# Questions at a Nanobody Interface: Swapping Side Chains Against a Helix-Turn-Helix Domain

The target is a helix-turn-helix domain-containing protein from Francisella. Everything reported here, structures and outcomes alike, is computed by models; nothing is measured at the bench.

Target sequence: MTHRHLTLSNRYCIEELLKLGYSTLQISKKIGYSETTIKKELSRNSIKGKYDADTAQKLYESRRSSNNHKLSDR

The binder is a nanobody of 124 residues. Both chains are numbered sequentially, so binder positions do not follow antibody numbering schemes.

Starting design: QVQLQESGGGLVQTGGSLRLSCKASGRTSSLRVMAWSRQAPGKQREFVASIALDYDNSYYSGSVKGRFTVSRDNAKETVYLQMNDLKPEDSAVYYCAAKGNYAEWDDLSRYKYWGRGTQVTVSS

How does it sit? In CDR1, the side chain of R32 hydrogen-bonds to the backbone of target G21 and lies against G21, Y22 and S23. In CDR2, D54 hydrogen-bonds through its side chain to the backbone of T24, Y55 covers K39 and L42, the backbone of D56 bonds to S43, and Y59 rests on K48. In CDR3, Y102 pairs backbone to backbone with L18, E104 forms a salt bridge with K50, and W105 sits on G49. The site thus mixes helix residues with loops, and several of its side chains are lysines.

## 1. R32I + Y55K

Problem: R32 holds target G21 by a side-chain hydrogen bond and touches Y22 and S23, while Y55 covers K39 and L42. Can isoleucine and lysine do these jobs?

Solution: The pair is expected to be a far weaker binder, and the starting design remains the working design. The model finds no dependable placement, so new contacts cannot be read. A likely reason is that isoleucine cannot form the side-chain hydrogen bond and lysine lacks tyrosine's ring, though the trial does not separate the two.

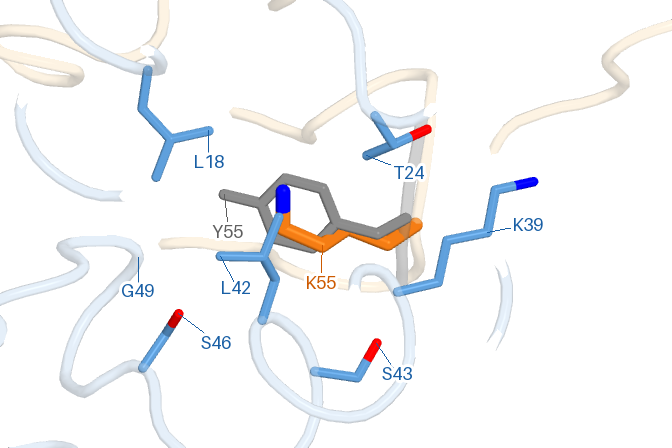
Y55K laid onto the earlier design's pose, with the old side chain gray, the new one orange and target residues including K39 and L42 blue. Here and below, any dashes link polar atoms that lie close in one sampled model; the text follows the consensus of the predictions, so the two can differ.

## 2. Y59A + Y102G

Problem: Y59 rests on target K48. Y102 touches L18 and also pairs with it backbone to backbone. What happens when both large side chains are cut back?

Solution: The double swap outperforms the starting design in silico, so A59 and G102 are carried forward. A59 still touches K48, and G102 keeps the backbone pairing with L18. Nearby, the side chain of N57 gains hydrogen bonds to the backbone of L42 and S43. Less bulk may let the loops settle better, but neither swap can claim the gain alone.

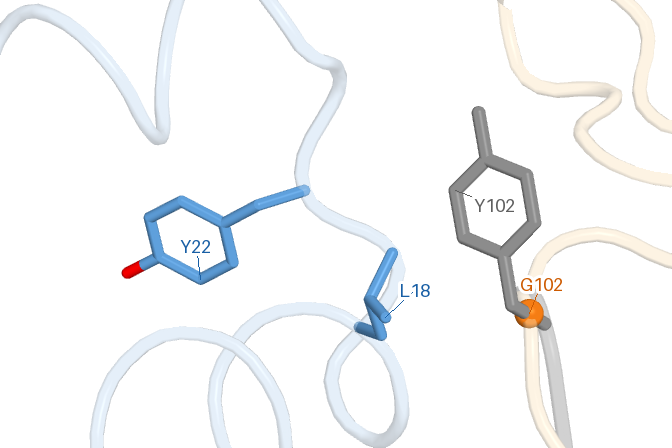
Y102G beside target residues L18 and Y22.

## 3. Y55H + N57K

Problem: In the working design Y55 covers target T24, K39 and L42, and the N57 side chain bonds to the backbone of L42 and S43. Will histidine and lysine serve here?

Solution: Predicted affinity is much lower, and both swaps are dropped. No trustworthy pose emerges. Histidine's smaller ring probably covers less surface than tyrosine's, but the effect of N57K is not isolated.

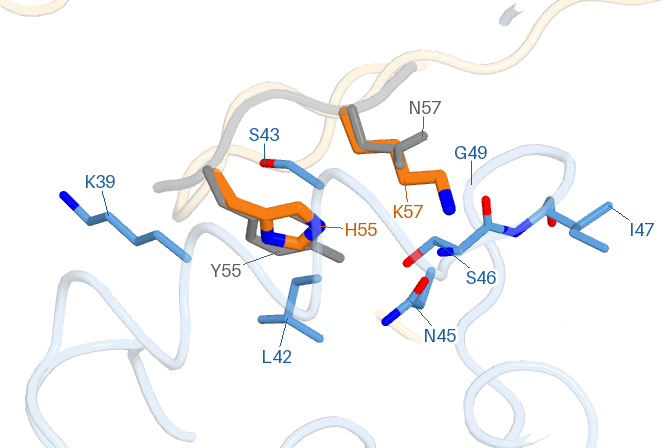
Y55H and N57K laid onto the earlier design's pose, near target residues K39, L42, S43 and S46.

## 4. Y55M + D56S

Problem: Y55 has the same three target neighbors, and D56 reaches S43 through its backbone. Can a flexible methionine and a small serine replace them?

Solution: This trial is predicted to be strongly deleterious, so the working design stands. The binder's placement becomes uncertain. Methionine has no aromatic ring, which may matter; serine could in principle keep a backbone bond, but its share is unknown.

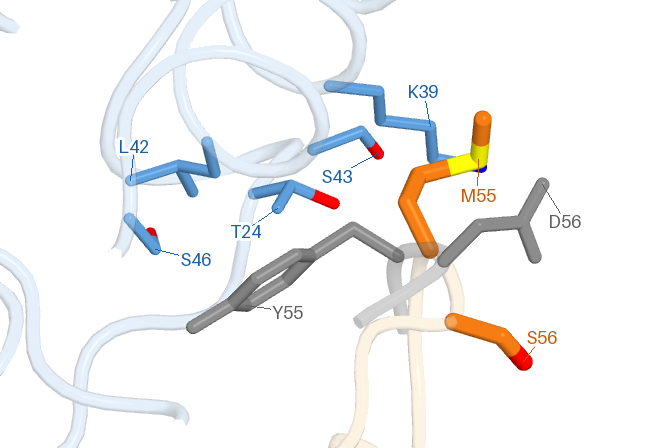
Y55M and D56S laid onto the earlier design's pose, near target residues T24, K39, L42 and S43.

## 5. N101W

Problem: N101, in CDR3, only grazes target L18, K19 and G21. Would a large aromatic side chain make more of this spot?

Solution: The swap is expected to reduce affinity severely, and N101 is kept. The model loses its confident fit. Since this is a single swap, the fall belongs to tryptophan, whose bulk is probably too much for the space.

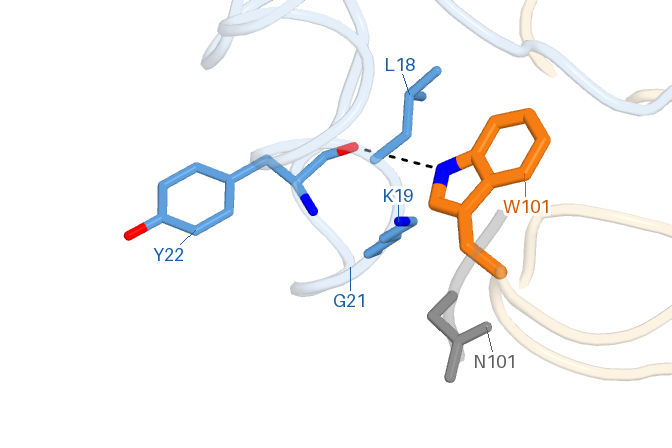
N101W beside target residues L18, K19, G21 and Y22.

## 6. S58H + N101Y

Problem: S58 makes only slight contact with target G49, and N101 is still at the edge of L18, K19 and G21. Do two larger rings help?

Solution: They underperform by a wide margin in silico, and neither is adopted. Again the pose cannot be trusted. Tyrosine's size at 101 is a plausible cause, in line with N101W, but S58H may contribute.

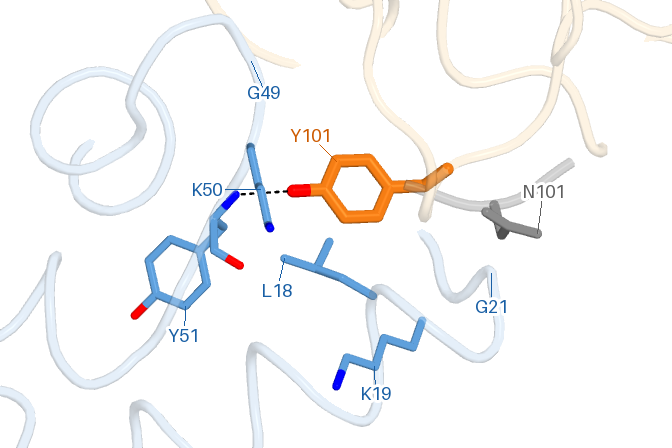
N101Y near target residues L18, K19, G21 and G49.

## 7. Y55L

Problem: Y55 lies over target T24, K39 and L42. Is a greasy side chain enough, without the ring?

Solution: Leucine is expected to make a far weaker binder, so Y55 stays. The predicted complex has no settled arrangement. With nothing else changed, the loss belongs to this position, and it suggests that tyrosine's broad, partly polar ring does something leucine cannot.

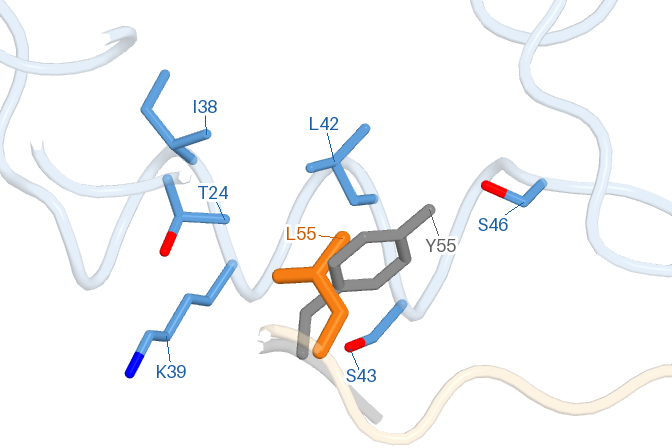
Y55L laid onto the earlier design's pose, near target residues T24, K39 and L42.

## 8. S58V + N101Y

Problem: The tyrosine at 101 returns, now with valine replacing S58, which grazes target G49. N101 itself lightly meets L18, K19 and G21. Does the new partner change the result?

Solution: Predicted affinity is again far lower, and the working design is unchanged. No reliable contacts can be listed. Bulk at 101 remains the simplest inference, although N101Y is never tried alone.

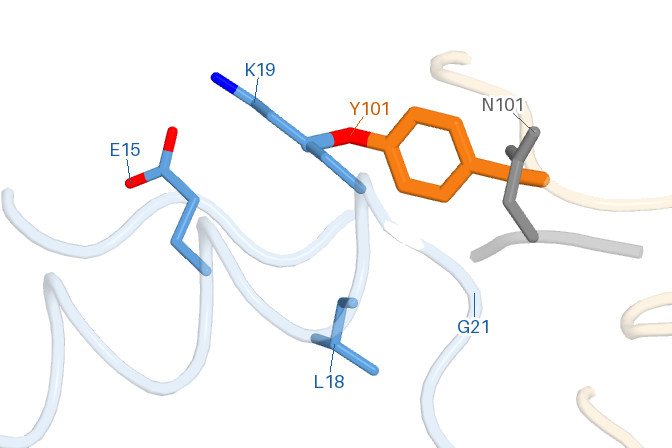
N101Y beside target residues E15, L18, K19 and G21.

## 9. D106R

Problem: D106, in CDR3, has no steady contact with the target. What does a long, positively charged arginine do there?

Solution: This swap is predicted to be beneficial, and R106 joins the working design. It now lies against target K48. W105 trades a side-chain hydrogen bond to the G49 backbone for a backbone-to-backbone one, while N57 loses its bond to L42. Arginine's reach is the likely advantage; charge attraction to K48 is not, since both are positive.

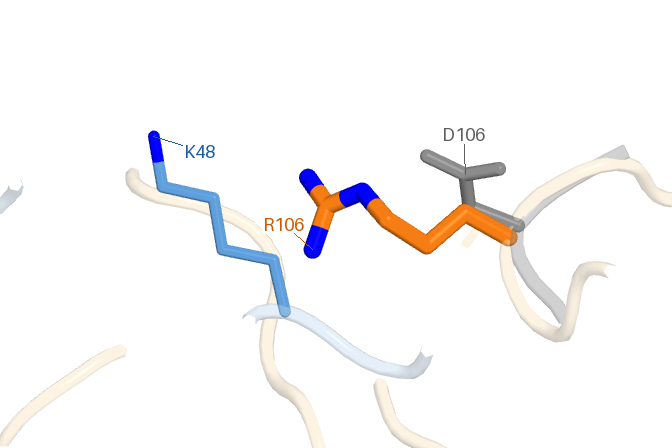
D106R beside target residue K48.

## 10. D54E + R106W

Problem: D54 bonds through its side chain to the backbone of target T24 and touches that residue, and R106 rests on K48. Can a longer acid and a flat aromatic take over?

Solution: The combination is expected to be a much weaker binder, so D54 and R106 remain. The interface is no longer confidently modelled. Either the acid's extra length or the loss of arginine could be responsible.

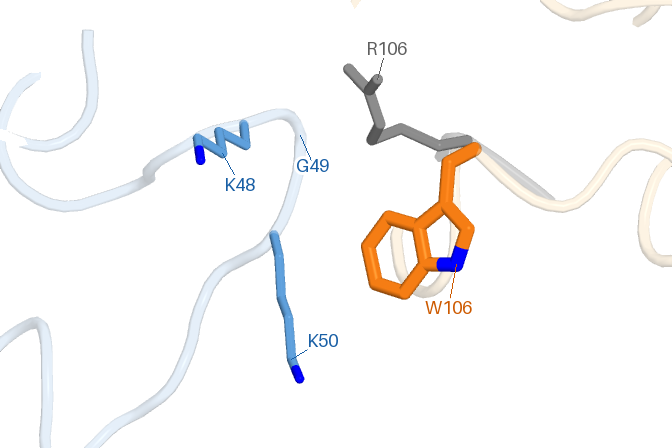
R106W laid onto the earlier design's pose, near target residues K48, G49 and K50.

## 11. D54E + A59S

Problem: Glutamate is tried again at 54, where D54 holds target T24, this time with serine for A59, which touches K48. Does this gentler pair fare differently?

Solution: It is predicted to be severely deleterious, and both swaps are discarded. The pose is unreliable. Serine is only slightly larger and more polar than alanine, so the longer acid is the likelier suspect, though not a proven one.

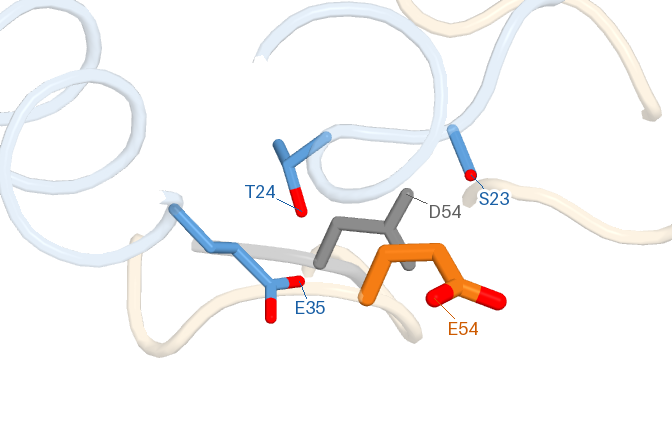
D54E near target residues S23, T24 and E35.

## 12. N101V + W105F

Problem: N101 now touches target K19 more firmly, and W105 both covers G49 and pairs with it backbone to backbone. Can smaller, nonpolar replacements hold on?

Solution: Predicted affinity drops sharply, and the working design is kept. Here contacts can be read: V101 still meets K19 and F105 still meets G49. Missing are the backbone pairing at 105 and N57's bond to the S43 backbone. Those lost hydrogen bonds may explain part of the fall, but its size goes beyond what the contacts show.

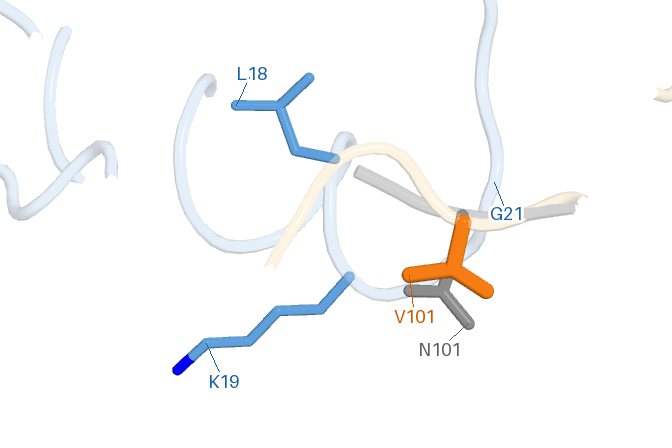
N101V beside target residues L18, K19 and G21.

## 13. R32L + G100Y

Problem: R32 bonds to the backbone of target G21 and touches Y22 and S23; G100 just brushes G21. What if the first becomes nonpolar and the second large?

Solution: The pair performs far worse in silico, so neither goes forward. The model cannot place it with confidence. Leucine, like isoleucine, cannot supply arginine's side-chain hydrogen bond, but the added bulk of Y100 may be equally to blame.

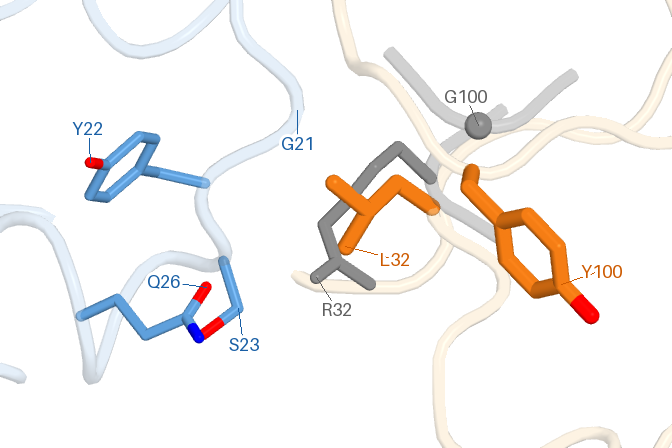
R32L and G100Y near target residues G21, Y22, S23 and Q26.

## 14. N101W + W105Y

Problem: N101 touches target K19, and W105 covers and pairs with G49. Could tryptophan at 101 succeed when 105 becomes a smaller ring?

Solution: It is expected to reduce affinity greatly, and the working design holds. No firm pose results. N101W already fails alone in an earlier background, so its bulk is probably sufficient cause; W105Y remains unjudged.

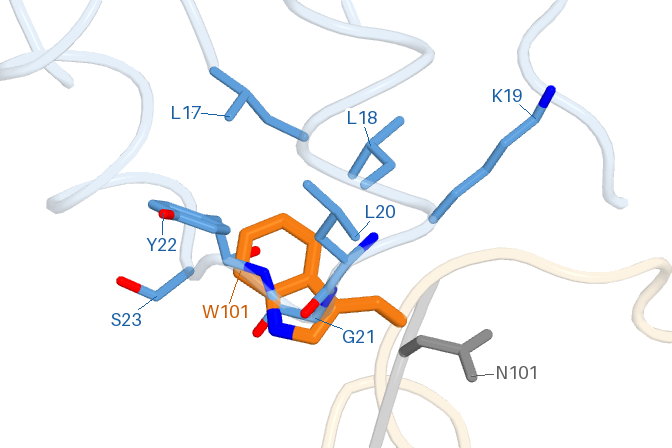
N101W laid onto the earlier design's pose, near target residues L18, K19, G21 and Y22.

## 15. D54E

Problem: D54 bonds to the backbone of target T24 through its side chain. With no second swap, does glutamate manage the same?

Solution: Glutamate alone is predicted to make a far weaker binder, so D54 stays. Its placement is not resolved. The charge is unchanged, which leaves the extra length as the likely problem. This swap could account for both earlier pairs that contained it.

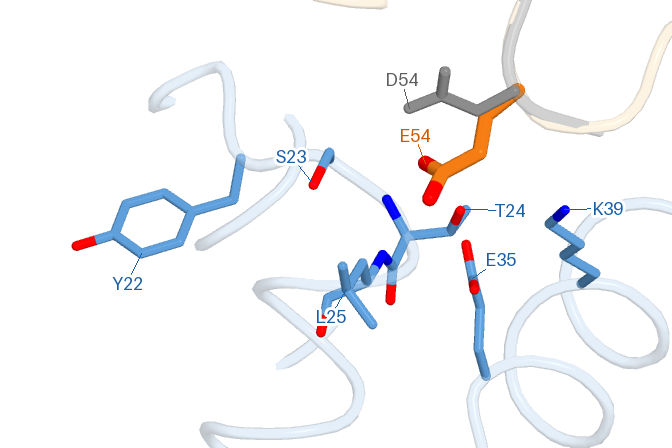
D54E laid onto the earlier design's pose, near target residues S23, T24, E35 and K39.

## 16. G102F

Problem: G102 meets target L18 only through backbone pairing. Does restoring an aromatic side chain add anything?

Solution: Affinity is expected to fall steeply, and G102 is retained. The complex loses its clear solution. Phenylalanine's bulk may disturb the loop, yet the starting design accommodates Y102, so the contacts do not fully explain the result.

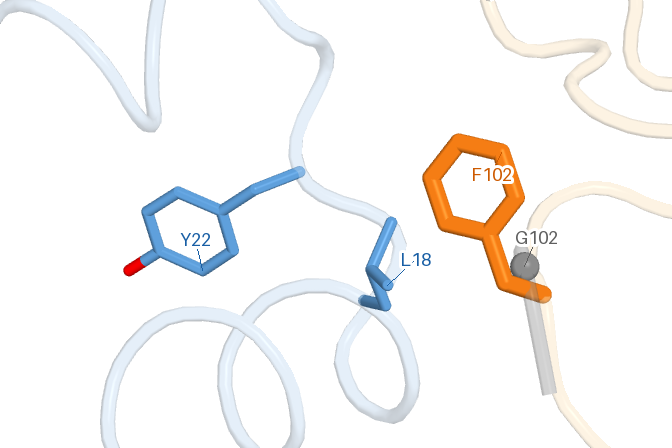
G102F laid onto the earlier design's pose, near target residues L18 and Y22.

## 17. Y55M + N57L

Problem: Y55 covers target K39 and L42, while the N57 side chain bonds to the backbone of S43 and S46. Can two flexible, nonpolar residues compensate?

Solution: They are predicted to be much worse, and the working design is untouched. The binder has no convincing position. Methionine lacks the ring and leucine cannot hydrogen-bond through its side chain; either loss could matter.

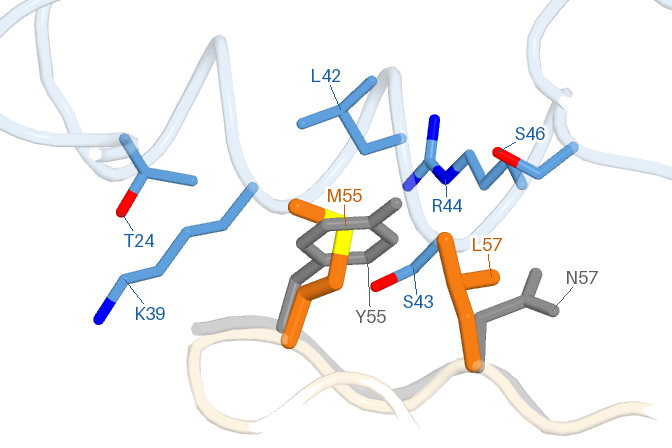
Y55M and N57L laid onto the earlier design's pose, near target residues K39, L42, S43 and S46.

## 18. N57G + R106D

Problem: N57 holds the backbone of target S43 and S46, and R106 rests on K48. What remains if the first loses its side chain and the second reverts to aspartate?

Solution: This is expected to be a weaker binder, a plain loss rather than a collapse, and neither swap is kept. G57 and D106 have no steady target contacts. Y55 gains T24, and W105 returns to a side-chain bond with the G49 backbone in place of the backbone pairing. The missing contacts at 57 and 106 fit the decline, with the shares unknown.

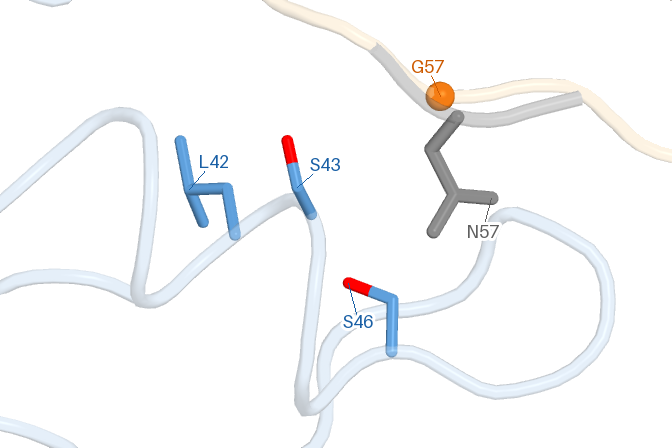
N57G beside target residues L42, S43 and S46.

## 19. N57K + G100D

Problem: N57 bonds to the backbone of target S43 and S46, and G100 barely meets G21. What do a longer, positive side chain and a small acid bring?

Solution: Together they are predicted to be beneficial, and both enter the working design. K57 keeps both hydrogen bonds and also lies against S43 and S46. D100 still only brushes G21. W105 adds S46 and R106 adds G49, while D56 loses its backbone bond to S43 and A59 leaves K48. Lysine's extra reach probably helps, but the contribution of G100D is not isolated.

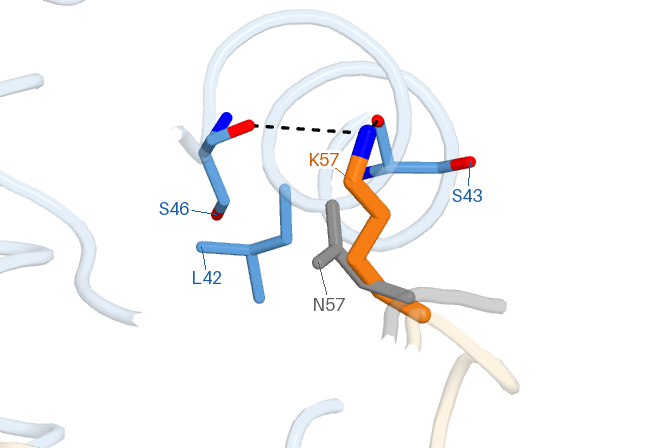
N57K beside target residues L42, S43 and S46.

## The final design

The best design carries N57K, Y59A, G100D, Y102G and D106R, and is predicted to bind far more strongly than the starting design.

Final design: QVQLQESGGGLVQTGGSLRLSCKASGRTSSLRVMAWSRQAPGKQREFVASIALDYDKSAYSGSVKGRFTVSRDNAKETVYLQMNDLKPEDSAVYYCAAKDNGAEWRDLSRYKYWGRGTQVTVSS

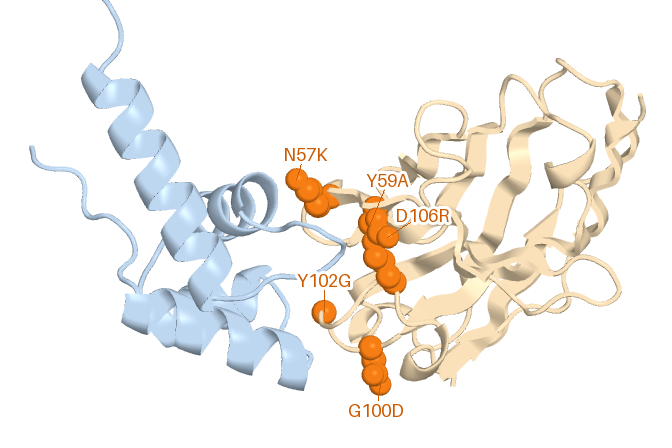
The whole final complex, with the target pale blue, the binder pale orange and the side chains that differ from the start shown as orange spheres.

## What this target wants from a binder

The predictions favor a precise polar grip around a few well-filled contacts. At 54, they favor aspartate on the T24 backbone; glutamate fails even alone. At 55, keep tyrosine over K39 and L42: leucine fails alone, and lysine, histidine and methionine fail in pairs. At 32, arginine suits the G21 backbone, while isoleucine and leucine do poorly, though only in company.

At 57, a side chain that can reach and hydrogen-bond to the S43 and S46 backbone is favored. Lysine appears in one failed pair, with Y55H, and in the final improvement, so its partners and setting matter. Leucine and glycine appear only in losing pairs.

In CDR3, avoid tryptophan at 101 near K19; tyrosine also fares badly, but only in pairs. Glycine at 102 preserves the backbone pairing with L18, and phenylalanine is disfavored there. Keep tryptophan at 105 over G49, with the caution that its replacements are never tested alone. At 106, long arginine beside K48 is favored over aspartate, while tryptophan remains unresolved.

Above all, the predictions favor matching length and hydrogen bonding to each spot over simply adding bulk.